The target was an EF-hand domain-containing protein from Aeromicrobium. Its binding site was a mostly helical surface, with charged side chains among small nonpolar ones, bordered by loops.

Target sequence: MAHLSDEHLKAAQAVVERVGAYQETAPDRDTAKELRDGMEEAGVALSDGDLATLVDAIDDRGVVDVAEVLG

Starting minibinder, 75 residues: SEEELIDLIYEFYIAFEKFRISPSPEPIRDYNEALERLEEYADDYDELIEVAESMPGVPEWFIDFFEKVIKRRRQ

Predicted starting complex, target first:
């Protein structure tokens, strides 16, 4: 599991929730781009591997739990 | 009370709209705080959804989103 502080984990979770909501209403949106941009704006640094893992989970299930997916 | 719950749901909806527009640290904090207040106020998931469904000005897509987020975070 990545070294995320509790605050960064909460921020990452919010970004995933936003991206998952867009998945529901705008299926043509680029999940990877939205997730990467959102995390950067939120100040959360995730590895490329962690980002790819979350992208796959979001594409498969929508809103997911970051700690569960990356844990 | 239902009036307090309605107020909390509106605050969460507004915080989410602000976060959607500007996903910076402050809107994220506001979004998470609004959600935490809802979770602390109401233990009854069904009550939360019923109240949200009765509220004017709350779109159906937000109700679907709200249900998914509340369920996911409460596990």
């Amino acid at each position: 599991m990545a070294h995320l502080s509790d605050e960064h984990l909460k921020a990452a979770q919010a970004v995933v929730e936003r991206v998952g909501a867009y998945q529901e209403t705008a299926p043509d949106r680029d999940t990877a781009k939205e997730l990467r941009d959102g995390m950067e704006e939120a100040g959360v640094a995730l590895s490329d591997g962690d980002l790819a893992t979350l992208v796959d989970a979001i594409d498969d299930r929508g809103v997911v739990d970051v700690a569960e997916v990356l844990g | 009370s239902e009036e307090e719950l309605i107020d909390l749901i509106y605050e969460f909806y507004i915080a989410f709209e602000k976060f959607r527009i500007s996903p910076s640290p402050e809107p994220i904090r506001d979004y998470n705080e609004a959600l935490e207040r809802l979770e602390e106020y109401a233990d009854d998931y069904d009550e939360l959804i019923e109240v949200a469904e009765s509220m004017p000005g709350v779109p159906e897509w937000f109700i679907d989103f709200f249900e998914k987020v509340i369920k996911r975070r409460r596990q």

Every effect on binding described here came from a computed assessment of a modelled structure, not from measurement. All changes were made in the binder, each variant being built on the running best, initially the starting design.

## Variant 1

Asparagine went in place of Pro23, methionine in place of Ile28 and leucine in place of Glu36. On the target, the proline had touched Arg18 and Glu41, the isoleucine Ala11 and Ala42, and the glutamate Lys10. The predicted effect was neutral. Asn23 hydrogen-bonded to target Arg18 and Met28 reached target Ala14, perhaps offsetting the loss of a salt bridge and a hydrogen bond to Lys10.

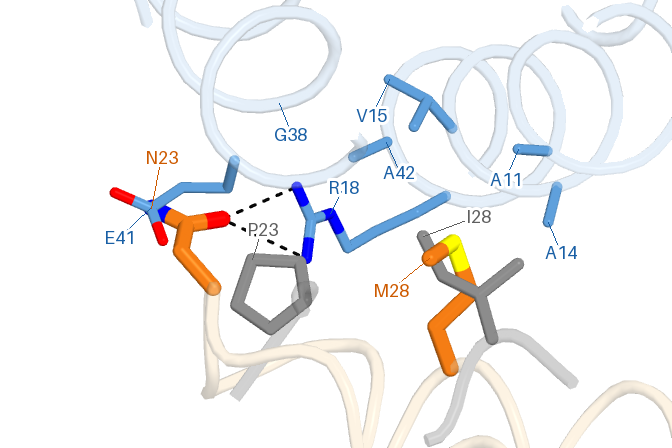
Methionine in place of Ile28 and asparagine in place of Pro23 near target Ala14 and Arg18, with old side chains gray, new ones orange and target residues blue. Here and below, any dashes link polar atoms that lie close in one sampled model; the text follows the consensus of the predictions, so the two can differ.

## Variant 2

With methionine in place of Gln75, a terminal residue lacking steady target contact, the predicted effect was negligible. Methionine found no partner either.

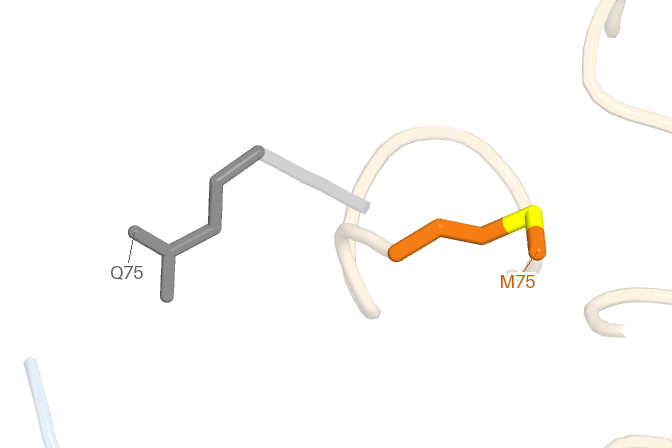
Methionine in place of Gln75, overlaid, with no target residue nearby.

## Variant 3

This variant had isoleucine in place of Phe19, glycine in place of Pro23 and asparagine in place of Glu36. All three originals met the target, Phe19 reaching from helix 1 to target Ala14 and Arg18. The predicted effect was strongly negative, and no reliable complex emerged. Lost aromatic packing or a looser loop may have contributed.

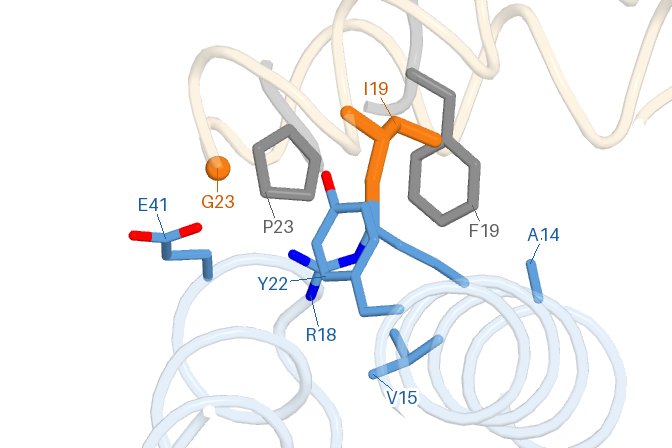
Isoleucine in place of Phe19 and glycine in place of Pro23 near target Ala14, Arg18 and Glu41.

## Variant 4

Aspartate in place of Phe19 altered only the residue lying on target Ala14 and Arg18. Its predicted effect was negative, leaving the binder's placement uncertain. A short carboxylate probably could not cover the alanine and the arginine's hydrocarbon stem as the ring had.

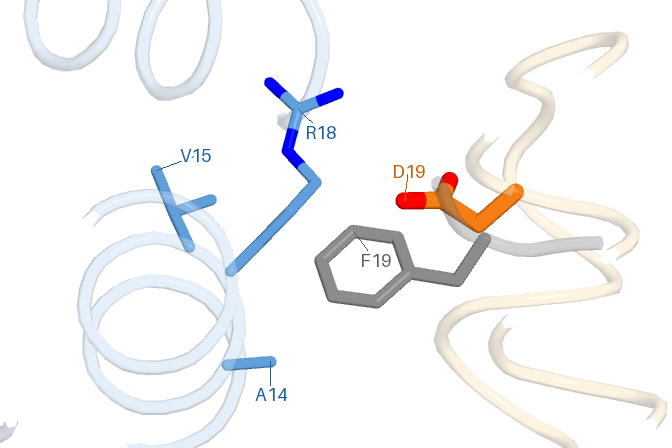
Aspartate in place of Phe19, laid on the earlier pose beside target Ala14, Val15 and Arg18.

## Variant 5

Glutamate in place of Lys68 reversed a charge in helix 4 that had paired with target Glu24. The predicted effect proved neutral. Glu68 sat near that like charge but packed against target Val63, suggesting that the salt bridge was dispensable or that packing compensated.

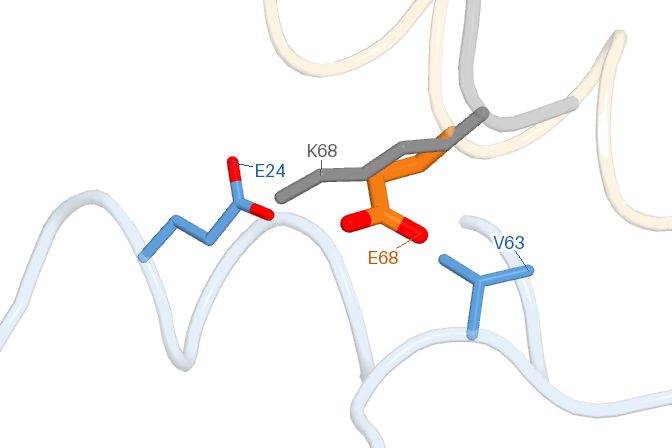
Glutamate in place of Lys68 near target Glu24 and Val63.

## Variant 6

Arginine in place of Lys68 put a different basic group opposite target Glu24. There was little predicted effect. The salt bridge persisted, and arginine apparently offered nothing extra.

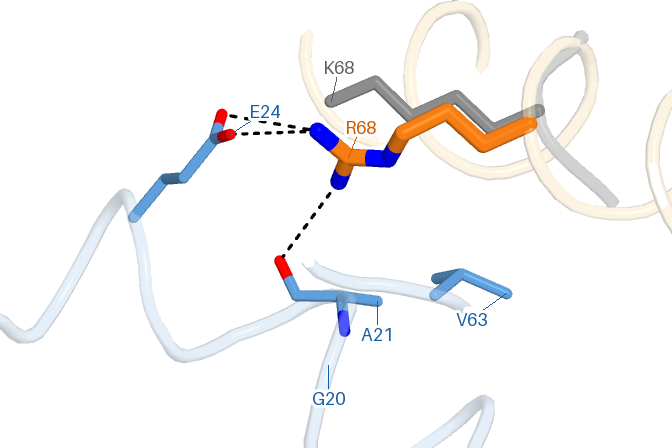
Arginine in place of Lys68 near target Ala21 and Glu24.

## Variant 7

The changes were glutamine in place of Pro23, phenylalanine in place of Pro25 and histidine in place of Lys68. Pro23 had rested on target Arg18 and Glu41, Pro25 had grazed target Glu41 and Ala42, and Lys68 had paired with target Glu24. Together they had a negative predicted effect, with no dependable binding geometry. Removing both prolines may have loosened the approach to helix 2.

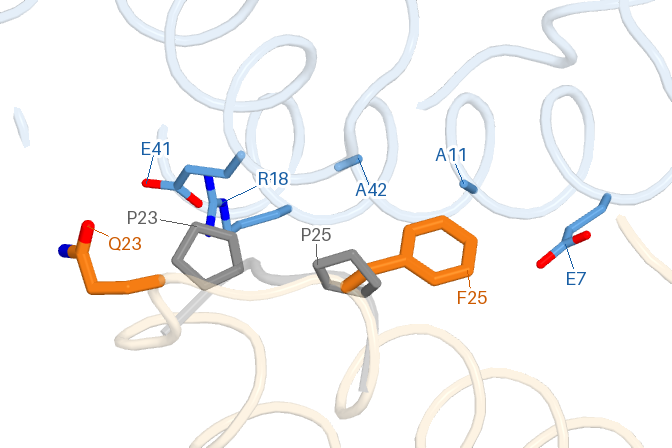
Phenylalanine in place of Pro25 and glutamine in place of Pro23 near target Glu41 and Ala42.

## Variant 8

Lysine went in place of Arg20, which had a backbone hydrogen bond with target Arg18. The predicted effect was negligible. That bond survived, plausibly because it needed no particular binder side chain, and new packing on target Tyr22 brought no evident gain.

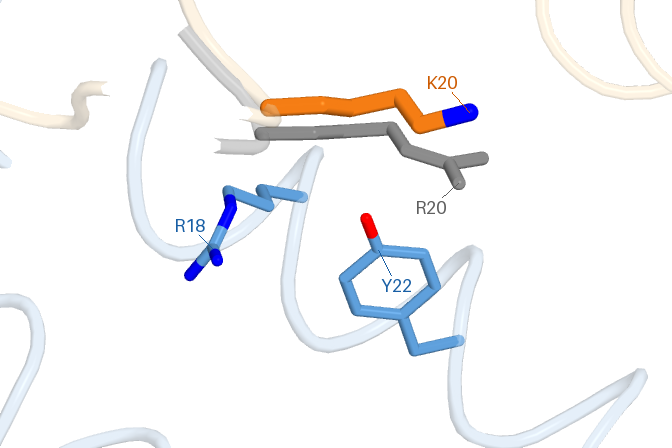
Lysine in place of Arg20 near target Arg18 and Tyr22.

## Variant 9

Leucine in place of Arg20 came with glutamate in place of Tyr31, tyrosine in place of Phe65 and asparagine in place of Arg72. The old target partners were, respectively, Arg18; Ala14 and Glu17; Glu17 and Ala21; and Val63 and Val64. A large negative predicted effect followed, and the binder could not be placed confidently. Glu31 might have repelled target Glu17, though no change was isolated.

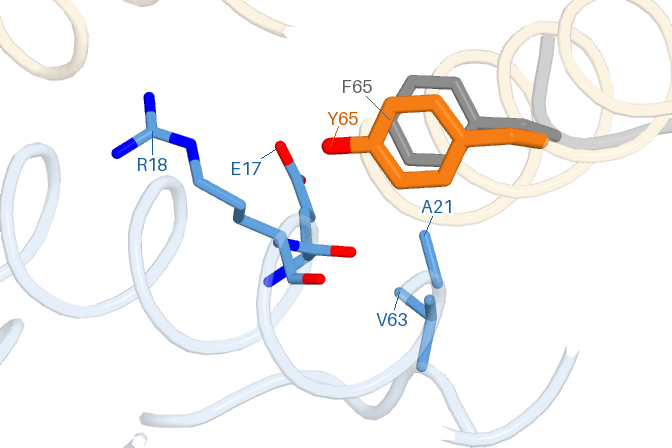
Tyrosine in place of Phe65 near target Glu17 and Ala21.

## Variant 10

This variant carried tryptophan in place of Phe16, glutamate in place of Arg20, leucine in place of Pro25 and glutamine in place of Glu36. Phe16 and Pro25 had only brushed the target, while Arg20 and Glu36 had bonded to its Arg18 and Lys10. Overall, the predicted effect was neutral. Glu20 kept the backbone bond and hydrogen-bonded to target Tyr22, and Leu25 met target Glu7, possibly balancing the lost salt bridge to Lys10.

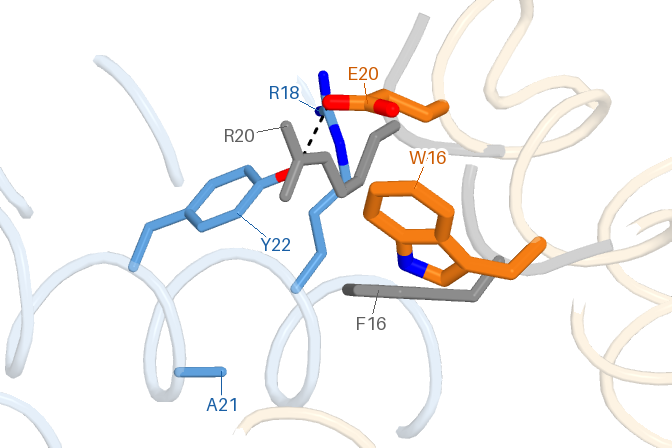
Glutamate in place of Arg20 and tryptophan in place of Phe16 near target Arg18 and Tyr22.

## Variant 11

Tryptophan stood in place of both Phe16 and Arg20, near target Arg18, with glutamine in place of Asn32 and histidine in place of Val69. Asn32 had hydrogen-bonded to the backbone of target Lys10, and Val69 had touched target Glu17. The predicted effect was negative and the arrangement uncertain. Every replacement was bulkier, so crowding was one possible cause.

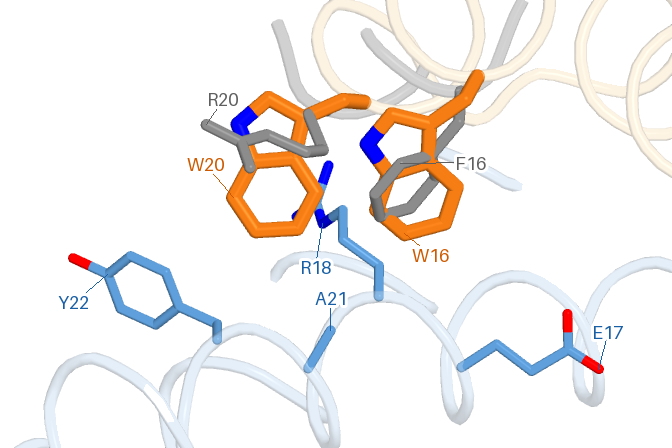
Tryptophans in place of Arg20 and Phe16 near target Arg18, Ala21 and Tyr22.

## Variant 12

Phenylalanine went in place of Tyr31, histidine in place of Asn32, and arginine in place of both Glu36 and Lys68. The originals had made polar contacts with target Glu17, Lys10 and Glu24. The predicted effect was sharply negative, without a trustworthy pose. Arg68 alone had been tolerated, which pointed toward helix 2: Phe31 lacked a hydroxyl for Glu17, and Arg36 could have repelled Lys10.

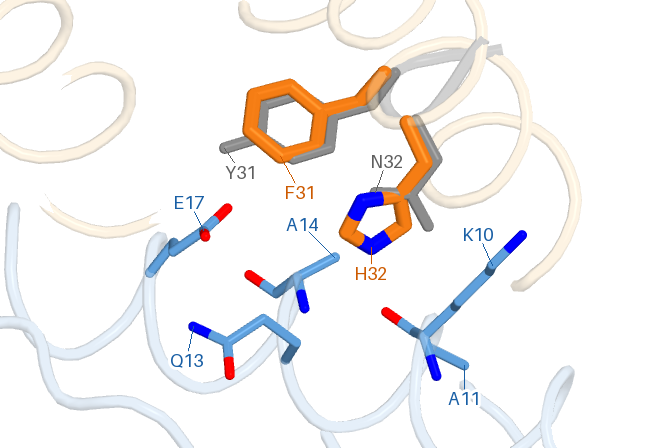
Histidine in place of Asn32 and phenylalanine in place of Tyr31, laid on the earlier pose near target Lys10 and Glu17.

## Variant 13

Leucine in place of Arg20 and tyrosine in place of Phe65 returned, now with tyrosine in place of Arg73, a salt-bridge partner of target Glu17. Here the predicted effect was negative, and the contacts were unresolved. Losing that charge pair, or fitting an extra hydroxyl at position 65, may have been costly.

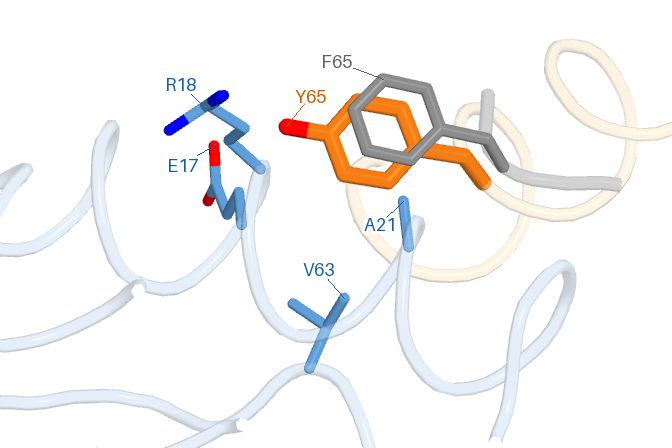
Tyrosine in place of Phe65 beside target Glu17, Arg18 and Ala21.

## Variant 14

Serine in place of Phe19 and alanine in place of Arg20 shortened two partners of target Arg18. Methionine also went in place of Arg29, which had skimmed target Glu7. The combination had a strongly negative predicted effect and gave no convincing complex. Loss of the Phe19 ring was the likeliest cause, consistent with its earlier replacements.

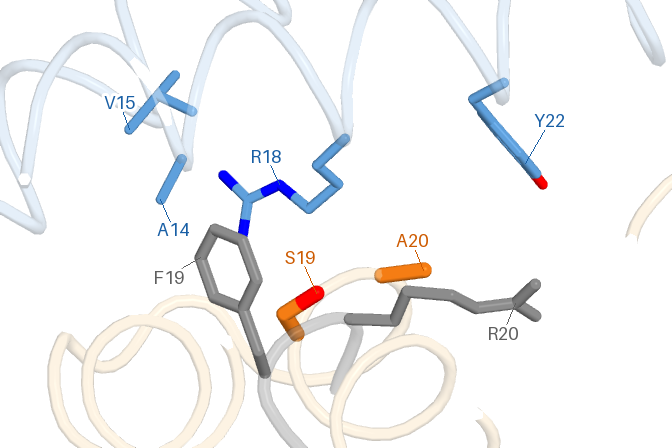
Serine in place of Phe19 and alanine in place of Arg20 near target Ala14 and Arg18.

## Variant 15

The running best, still the starting design, received valine in place of Arg72. This helix 4 arginine had hydrogen-bonded to the backbone of target Val63 and leaned on target Val64. The predicted effect was strongly positive, making this the running best. Val72 packed against target Val63, Val64 and Asp65. A compact nonpolar side chain probably suited this valine-bearing loop better than a long, flexible, charged one.

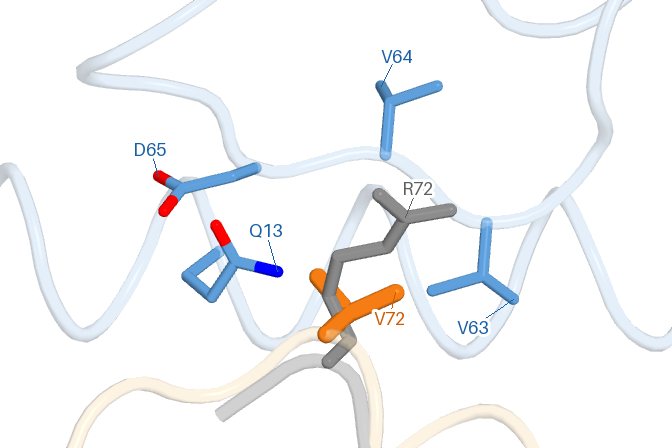
Valine in place of Arg72 near target Val63, Val64 and Asp65.

## Variant 16

With Val72 retained, alanine went in place of Pro23, valine in place of Ile28 and tyrosine in place of Glu67. Pro23 had touched target Arg18 and Glu41, Ile28 target Ala11 and Ala42, and Glu67 no target residue steadily. The predicted effect was positive, and all three were carried forward.

Ala23 packed on target Glu41 and formed backbone hydrogen bonds with it and target Ala42. Val28 retained the Ala11 contact, while Tyr67 stayed unengaged. Alanine, unlike proline, has a backbone NH and may have let the loop settle more favorably, but its contribution was not isolated.

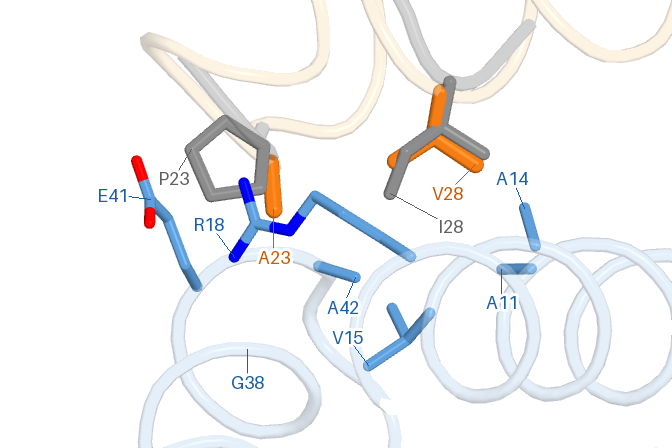
Alanine in place of Pro23 and valine in place of Ile28 near target Ala11, Glu41 and Ala42.

## Variant 17

Asparagine went in place of Glu2, aspartate in place of Trp61, lysine in place of Asp64 and arginine in place of Lys71. None of the originals had steady target contact. A positive predicted effect made this the running best. Only Asp61 reached the target, faintly, at Tyr22, so the contacts did not explain the gain.

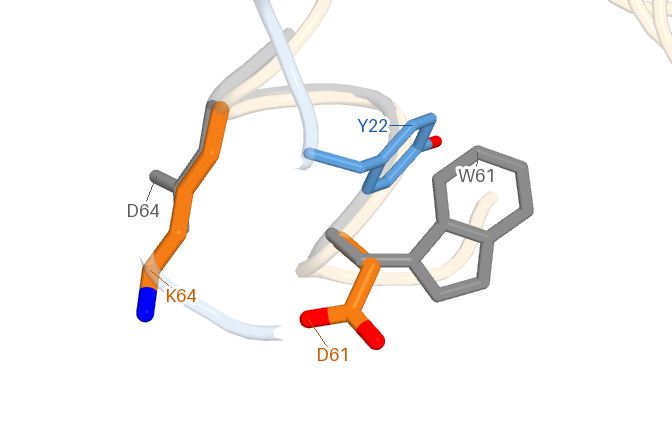
Aspartate in place of Trp61 and lysine in place of Asp64, with target Tyr22.

## The resulting design

Variant 17 was the best overall, with predicted binding far better than the start. It carried Asn2, Ala23, Val28, Asp61, Lys64, Tyr67, Arg71 and Val72, and its interface was modelled confidently.

Final sequence: SNEELIDLIYEFYIAFEKFRISASPEPVRDYNEALERLEEYADDYDELIEVAESMPGVPEDFIKFFYKVIRVRRQ

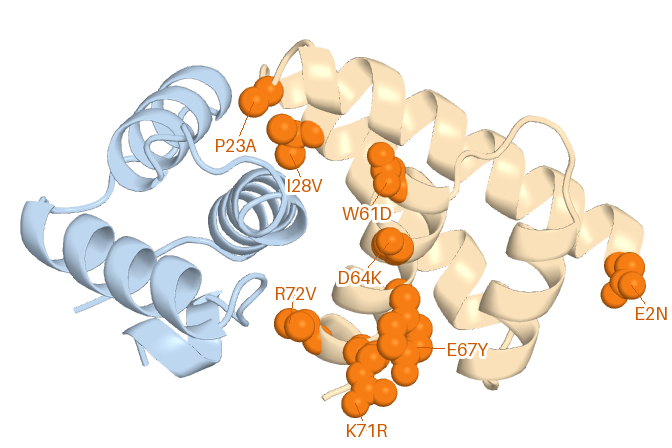
The final complex, with the target pale blue, the binder pale orange and changed side chains as orange spheres.

The predictions favored nonpolar cover for the target's alanines: binder Phe19 and Tyr31 over Ala14, Val28 on Ala11, and Phe65 on Ala21. They also favored a compact hydrophobic residue at binder position 72 against the target's Val63 to Asp65 loop and, less certainly, alanine at 23 for backbone bonding. Of these, only positions 19 and 72 were tested alone.

The favored designs kept binder Tyr31 and Arg73 as polar partners for target Glu17, and binder Asn32 beside target Lys10. Binder positions 20 and 68 accepted either charge, and 36 tolerated uncharged residues in some combinations. The predictions argued against removing the Phe19 ring and, on the weaker evidence of combined changes, against stripping target Glu17 of its partners or crowding the interface with bulkier side chains.